Q: Which surface of the target does the binder cover? The target is an HTH lysR-type domain-containing protein from Pseudomonadota, possibly just one domain of it, and the binder is a nanobody.

Target: MKPPKLRLKLTFDSGLTVGPGKADLLQGIAAEGSISAAGRRMKMSYKRAWMLVEEMNAVFEAPLVESSRGGASGGGARLTATGEAVLAHYRRLEAITLEQGASEIAGITQLLKPQAD

Starting nanobody: QVQLQESGGGLVQAGGSLRLSCAASGRISSIYYMGWYRQAPGKERELVATIYSLDNTFYADSVRGRFTIARDNAKNTVYLQMNSLNPEDTAVYYCNALIAGSGGYPAKEYWGQGTQVTVSS

Predicted complex (target, then binder):
Amino acid sequence: MKPPKLRLKLTFDSGLTVGPGKADLLQGIAAEGSISAAGRRMKMSYKRAWMLVEEMNAVFEAPLVESSRGGASGGGARLTATGEAVLAHYRRLEAITLEQGASEIAGITQLLKPQAD
Amino acid sequence: QVQLQESGGGLVQAGGSLRLSCAASGRISSIYYMGWYRQAPGKERELVATIYSLDNTFYADSVRGRFTIARDNAKNTVYLQMNSLNPEDTAVYYCNALIAGSGGYPAKEYWGQGTQVTVSS
């Protein structure tokens, strides 16, 4: 049986959430250099991707994503130092949870009904 | 499987310099960061410096201005140039990285075996 996919969400008192969607978007922007390309990679509309970026940029001490000149797809974007740190912390939290929580995940898995014959 | 290999530690007089290196090998899809921690006897392991995939850097306050972290992307190798060393820098230095393997998910944290740096007064 394939292990379950981990989807962690941090919810802060401000109302901000940081979950797999925002982390994947940050990673896509880092890889593609473009919000629109990152959104397409995730099958997310450009409008939705832009709104998530605006939400994150508004609540952190510094923006996570900044525009860069001369982007290949009509305006580029990149992660700031803060954006890279947020992404890395989130990915490390996933790694810690999967490693240290493996037995708990297995315990839940063992209680699932078998797949239909 | 990813492995980290450190080198460059040793004994140096106060005020001297050392350069540490760490190479990542194996099936690597992405490297979120590489960096260095250190642990002195009887103390907790502490972060020294980090370099992220877009070359953004972080330094602990105790080493800022004296240490420089840099990366050779072509070789998946990180370097720590340590200048103006003092006896308080004496520790085992560990390479650390957050790397996603061939499947791209999940990322895993990797550690080197550690290299001793000793700064005599």
């Amino acid at each position: 049986m394939k292990p379950p996919k981990l989807r962690l969400k941090l919810t802060f008192d401000s109302g901000l959430t940081v979950g797999p969607g925002k982390a994947d978007l940050l990673q896509g922007i880092a890889a593609e250099g473009s919000i629109s390309a990152a959104g397409r990679r995730m099958k997310m509309s450009y409008k939705r991707a832009w709104m998530l970026v605006e939400e994150m940029n508004a609540v952190f001490e510094a923006p996570l994503v900044e525009s860069s000149r001369g982007g290949a797809s009509g305006g580029g974007a990149r992660l700031t130092a803060t954006g890279e740190a947020v992404l890395a912390h989130y990915r490390r939290l996933e790694a810690i949870t999967l490693e240290q929580g493996a037995s708990e995940i297995a315990g839940i898995t063992q209680l699932l009904k078998p797949q239909a014959d | 499987q990813v492995q980290l290999q450190e080198s460059g530690g040793g004994l140096v007089q106060a005020g001297g310099s050392l350069r540490l290196s760490c190479a990542a090998s194996g099936r690597i899809s992405s490297i979120y960061y590489m960096g260095w921690y250190r642990q002195a006897p009887g103390k907790e392991r502490e972060l020294v410096a980090t370099i992220y995939s877009l070359d953004n850097t972080f330094y602990a306050d105790s080493v800022r201005g004296r240490f420089t972290i840099a990366r050779d992307n072509a070789k998946n190798t990180v370097y720590l140039q340590m200048n103006s060393l003092n006896p308080e820098d004496t520790a085992v230095y560990y390479c650390n990285a957050l790397i996603a393997g061939s499947g791209g998910y999940p990322a895993k944290e990797y550690w080197g075996q550690g290299t001793q740096v000793t700064v005599s007064s």

A: A mostly helical face, running from Ala81 to Leu98 and taking in Gln27 and the loop residue Leu6. Numbering is sequential along each chain, not by an antibody scheme. All structures and binding outcomes here are computed, and none is measured.

Q: What does tryptophan in place of Leu98 do? That CDR3 leucine lies against the target's Ala88, Arg91 and Arg92.

A: It is expected to reduce affinity sharply. No reliable complex emerges, perhaps because the large ring cannot fit against the helix.

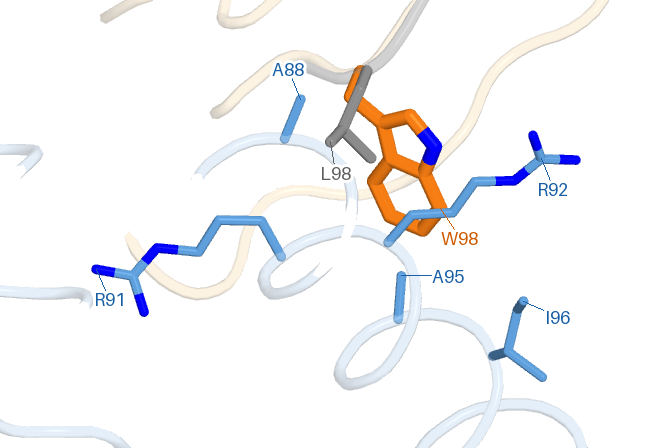
Tryptophan in place of binder Leu98, laid onto the earlier pose near Ala88, Arg91 and Arg92, with the old side chain gray, the new one orange and target residues blue. In every panel, a dashed line is a polar contact in that particular model; some don't hold up in repeat predictions, and the text doesn't count them.

Q: And glutamate in place of Ala107, a CDR3 residue that grazes the target's Arg91 and Ala95?

A: Predicted binding is far weaker, and the nanobody's placement becomes uncertain. There may be little room for a longer, charged side chain.

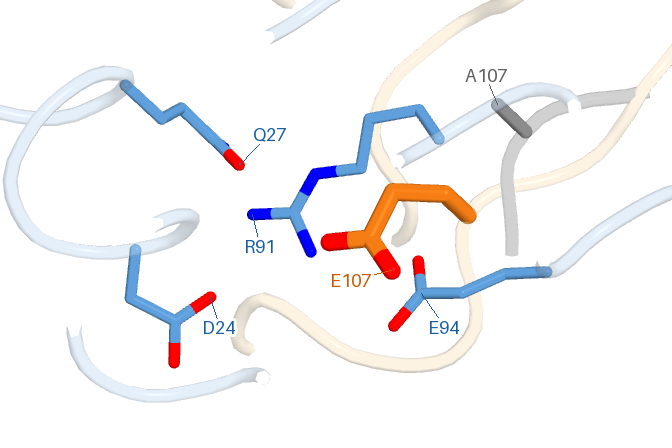
Glutamate in place of Ala107, with target Asp24, Gln27, Arg91 and Glu94.

Q: In CDR2, Asn56 touches the target's Ala81 and hydrogen-bonds to Glu84. How does leucine in place of Asn56 fare?

A: The calculation strongly disfavors it and finds no convincing pose. Leucine is similar in size but cannot make that hydrogen bond, a likely cause.

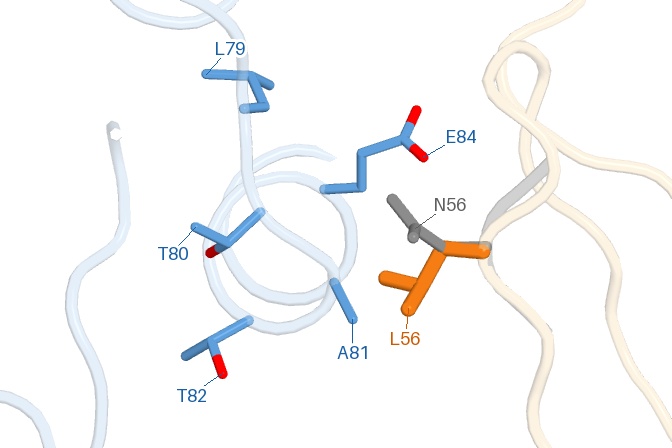
Leucine in place of Asn56, laid onto the earlier pose near target Ala81 and Glu84.

Q: What about isoleucine in place of Pro106, which rests on the target's Leu98 from CDR3?

A: This is a much poorer predicted binder, without a dependable pose. A side chain that branches next to the backbone may not suit this loop.

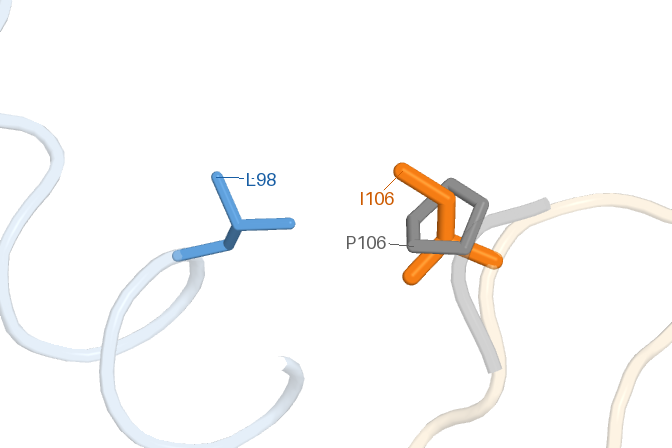
Isoleucine in place of Pro106, with target Leu98.

Q: Leu54 in CDR2 contacts the target's Leu79 and Glu84, and its backbone hydrogen-bonds to Glu84. What follows from proline in place of Leu54?

A: Predicted binding is stronger, making this the running best. Proline has no lasting target contact, and the binder's Tyr52 and Ser53 lose some of theirs. However, Ser30, Tyr33 and Asn56 gain hydrogen bonds to the target's Gln27, Arg92 and Ala81 backbone, respectively. Proline may stiffen the loop and reseat the nanobody.

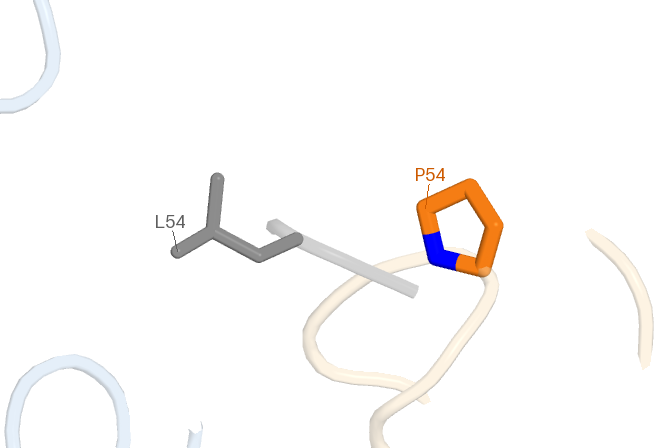
Proline in place of Leu54, with the old binder laid onto the new pose and no target residue near enough to draw.

Q: What of phenylalanine in place of Ser30 together with tyrosine in place of Pro106? The CDR1 serine bonds to the target's Gln27, and the proline touches the target's Leu98.

A: The pair is expected to enhance affinity, and both are carried forward. Phe30 lies against the target's Gln27 and Ala30. Tyr106 contacts the target's Leu6, Glu94 and Leu98 and hydrogen-bonds to the Leu6 backbone. The binder's Tyr105 gives up that same bond for ones to Asp24 and Arg91. The rings probably cover more surface, though this design cannot divide the credit.

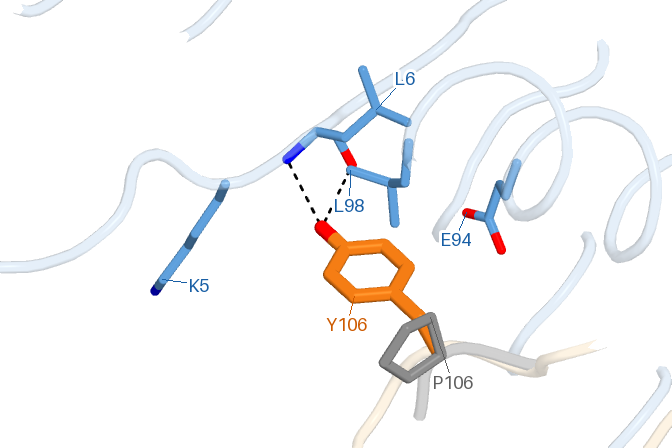
Tyrosine in place of Pro106, with target Lys5, Leu6, Glu94 and Leu98.

Q: And tyrosine in place of Phe30, with serine in place of Asp55? Phe30 covers the target's Gln27 and Ala30, while Asp55 in CDR2 just brushes Arg78.

A: Predicted binding is essentially unchanged, so the running best stays. Tyr30 keeps only the Gln27 contact, and Ser55 makes no persistent one. Either both replacements matter little or their effects cancel.

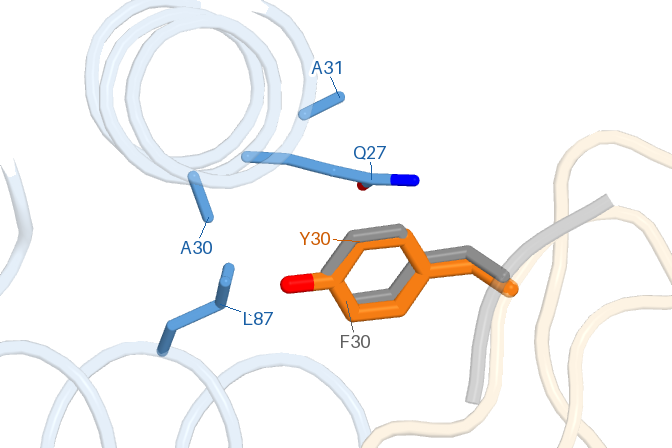
Tyrosine in place of Phe30, with target Gln27, Ala30, Ala31 and Leu87.

Q: Tyr32 in CDR1 sits against the target's Gln27, Leu87 and Arg91, hydrogen-bonding to the first and last. What does phenylalanine in place of Tyr32 do?

A: The calculation favors it, and it joins the running best. The ring still touches all three residues without the hydrogen bonds. The hydroxyl may not have repaid the cost of shedding its water.

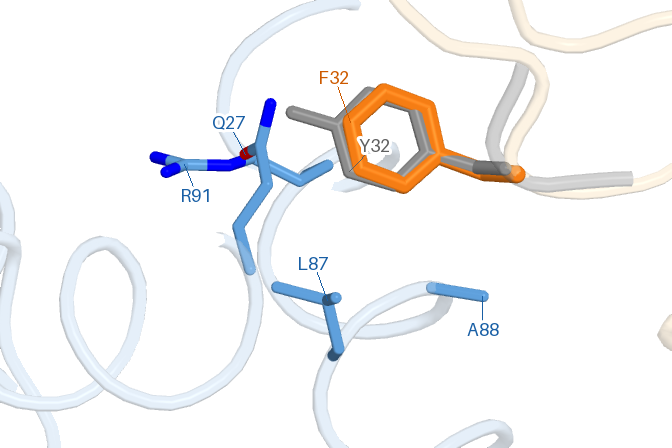
Phenylalanine in place of Tyr32, with target Gln27, Leu87, Ala88 and Arg91.

Q: How about threonine in place of Tyr52, whose ring reaches from CDR2 to the target's Glu84 and Ala88?

A: That design is predicted to bind worse. Threonine touches only Glu84 and is presumably too short to cover Ala88.

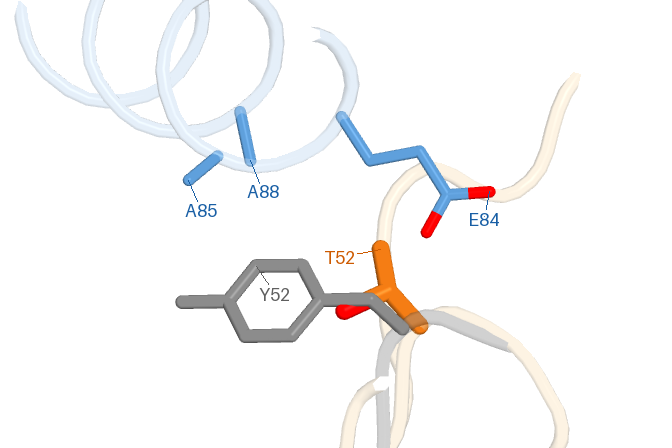
Threonine in place of Tyr52, with target Glu84, Ala85 and Ala88.

Q: What happens with leucine in place of Phe30 plus phenylalanine in place of Ser53? Phe30 contacts the target's Gln27 and Ala30, and Ser53 in CDR2 hydrogen-bonds to Glu84.

A: Expected affinity falls steeply, and no trustworthy pose remains. Trading a small hydrogen-bond donor for a bulky ring could explain it, but the leucine may contribute too.

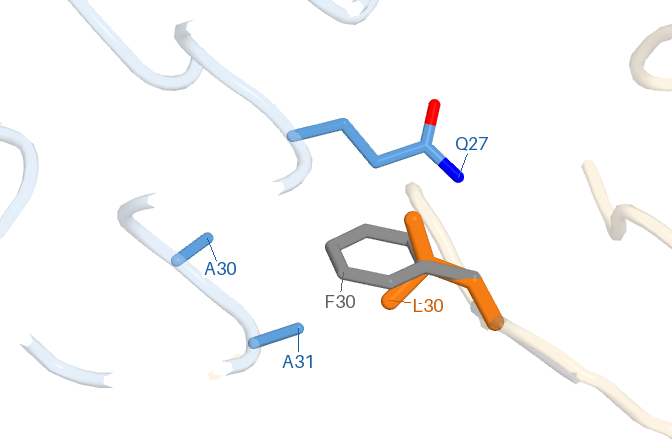
Leucine in place of Phe30, laid onto the earlier pose near target Gln27, Ala30 and Ala31.

Q: And aspartate in place of Ser53 alone, at that same bond to the target's Glu84?

A: It is predicted to bind far worse, with the arrangement unresolved. Aspartate is unlikely to donate the bond, and its negative charge probably repels Glu84.

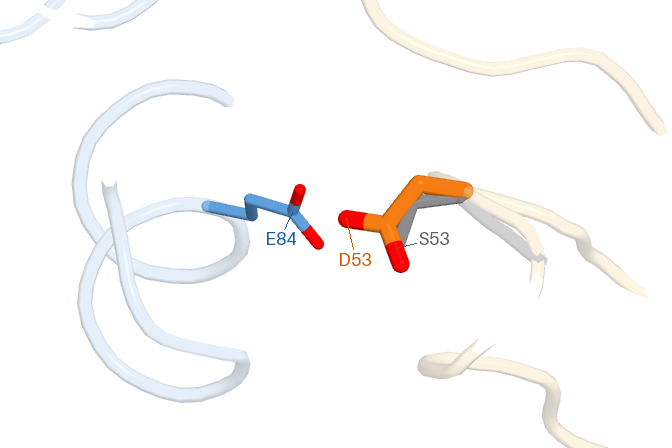
Aspartate in place of Ser53, laid onto the earlier pose beside target Glu84.

Q: Tyr106 touches the target's Leu6, Glu94 and Leu98 and bonds to the Leu6 backbone. What about methionine in place of Tyr106?

A: It is a poorer predicted binder. Methionine only skims the target's Glu94 and Leu98, and the binder's Tyr105 loses its bonds to Asp24 and Arg91. The ring and hydroxyl seem useful for reaching Leu6.

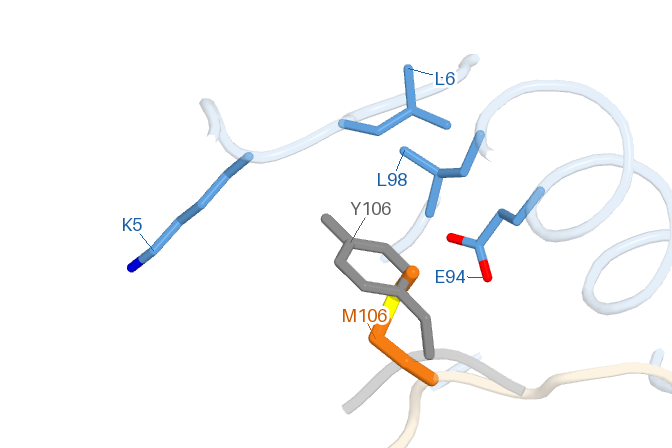
Methionine in place of Tyr106, with target Lys5, Leu6, Glu94 and Leu98.

Q: What does arginine in place of Tyr105 do? This CDR3 tyrosine lies on the target's Asp24 and hydrogen-bonds to it and to Arg91.

A: Predicted binding holds about level, and the tyrosine stays. Arginine loses those bonds and sits near the like-charged Arg7 of the target. The binder's Leu98 gains contact with Ala88, while Tyr33 loses its bond to Arg92. These contacts do not explain the even result.

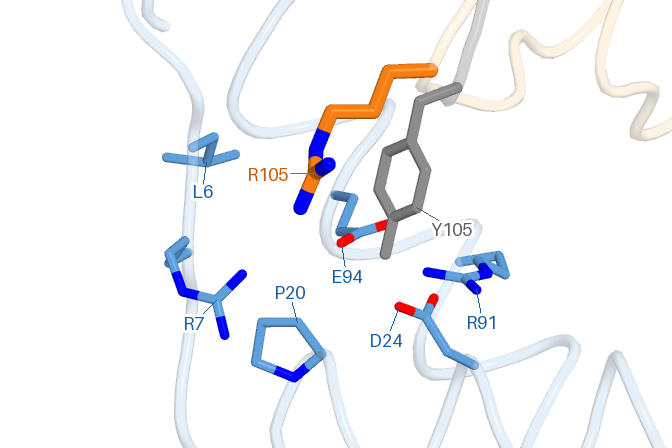
Arginine in place of Tyr105, with target Arg7, Asp24 and Arg91.

Q: And valine in place of both Tyr106 and Ala107? The tyrosine spans the target's Leu6, Glu94 and Leu98, and the alanine lightly touches Arg91 and Ala95.

A: The design is heavily disfavored by the calculation, which cannot place it reliably. Losing the ring, crowding position 107, or both could be responsible.

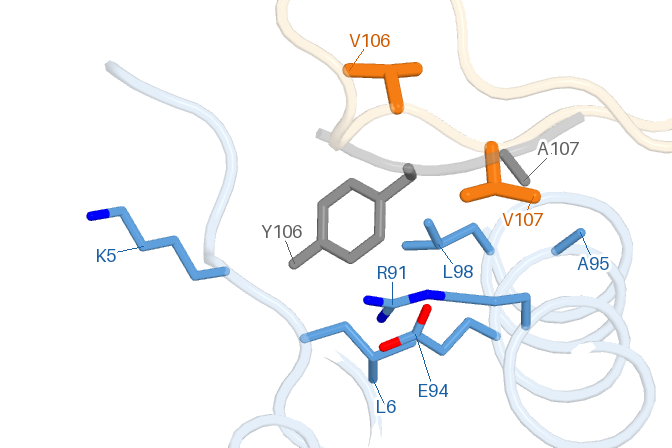
Valine in place of Tyr106 and Ala107, laid onto the earlier pose near target Leu6, Arg91, Glu94, Ala95 and Leu98.

Q: What about serine in place of Asn56 with proline in place of Tyr106? Asn56 bonds to the target's Glu84 and Ala81 backbone, and Tyr106 has the contacts just described.

A: Predicted binding is much weaker. Ser56 keeps the Glu84 bond but loses the one to Ala81. Pro106 touches only the target's Leu98, and the binder's Tyr105 swings from Asp24 and Arg91 back to Leu6. Both positions lose contacts, so either may contribute.

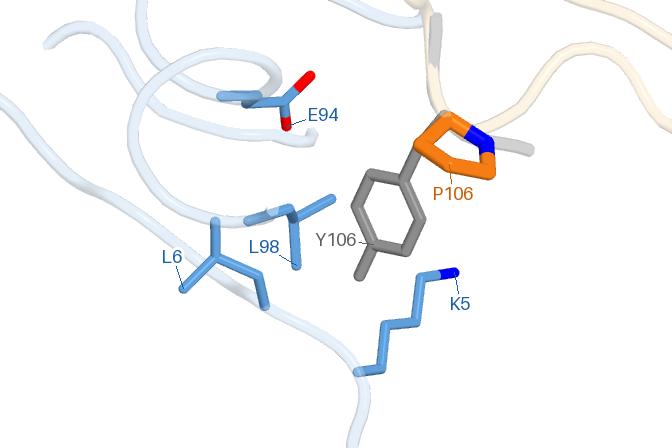
Proline in place of Tyr106, with target Lys5, Leu6, Glu94 and Leu98.

Q: Ala100 in CDR3 has no consistent contact with the target. How does glutamine in place of Ala100 fare?

A: It is expected to enhance affinity and is kept. Gln100 hydrogen-bonds to the target's Gln27, apparently bridging a gap that alanine could not.

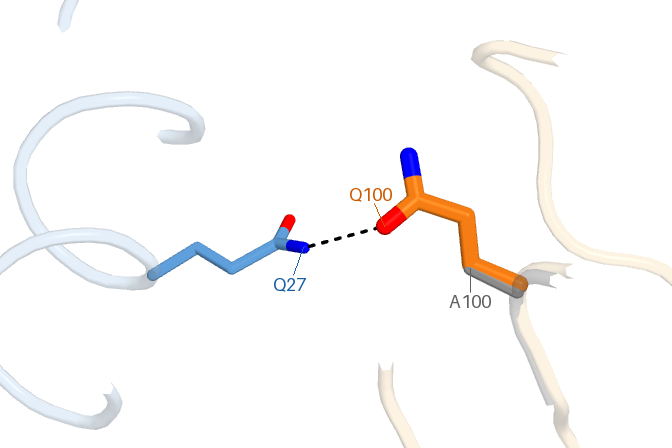
Glutamine in place of Ala100, with target Gln27.

Q: Which design is best overall?

A: The one carrying Phe30, Phe32, Pro54, Gln100 and Tyr106. It is a far better predicted binder than the start, and its interface is modelled with confidence.

Final nanobody: QVQLQESGGGLVQAGGSLRLSCAASGRISFIFYMGWYRQAPGKERELVATIYSPDNTFYADSVRGRFTIARDNAKNTVYLQMNSLNPEDTAVYYCNALIQGSGGYYAKEYWGQGTQVTVSS

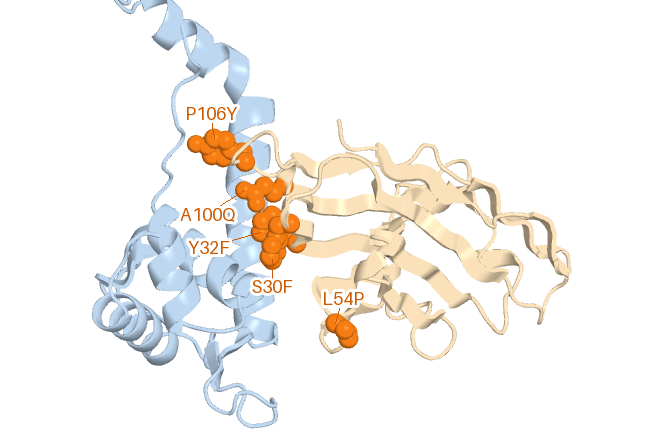
The whole final complex, with the target pale blue, the binder pale orange and side chains that differ from the start as orange spheres.

Q: So what does this target want from a binder?

A: The predictions favor aromatic rings along the helical face: Phe32 against the target's Gln27, Leu87 and Arg91, Tyr52 over Ala88, and Tyr106 reaching Leu6. Phe30 accompanies them, though its own contribution is never isolated. They also favor neutral hydrogen-bonding side chains, Ser53 and Asn56 for the target's Glu84 and Gln100 for its Gln27, along with proline at binder position 54. The binder's Tyr33 and Glu109 engage Arg92 but are never varied, and position 105 tolerates arginine.

On the binder, the calculation argues against tryptophan at 98, negative charge at 53 or 107, leucine at 56, a short side chain at 52, and giving up the ring at 106.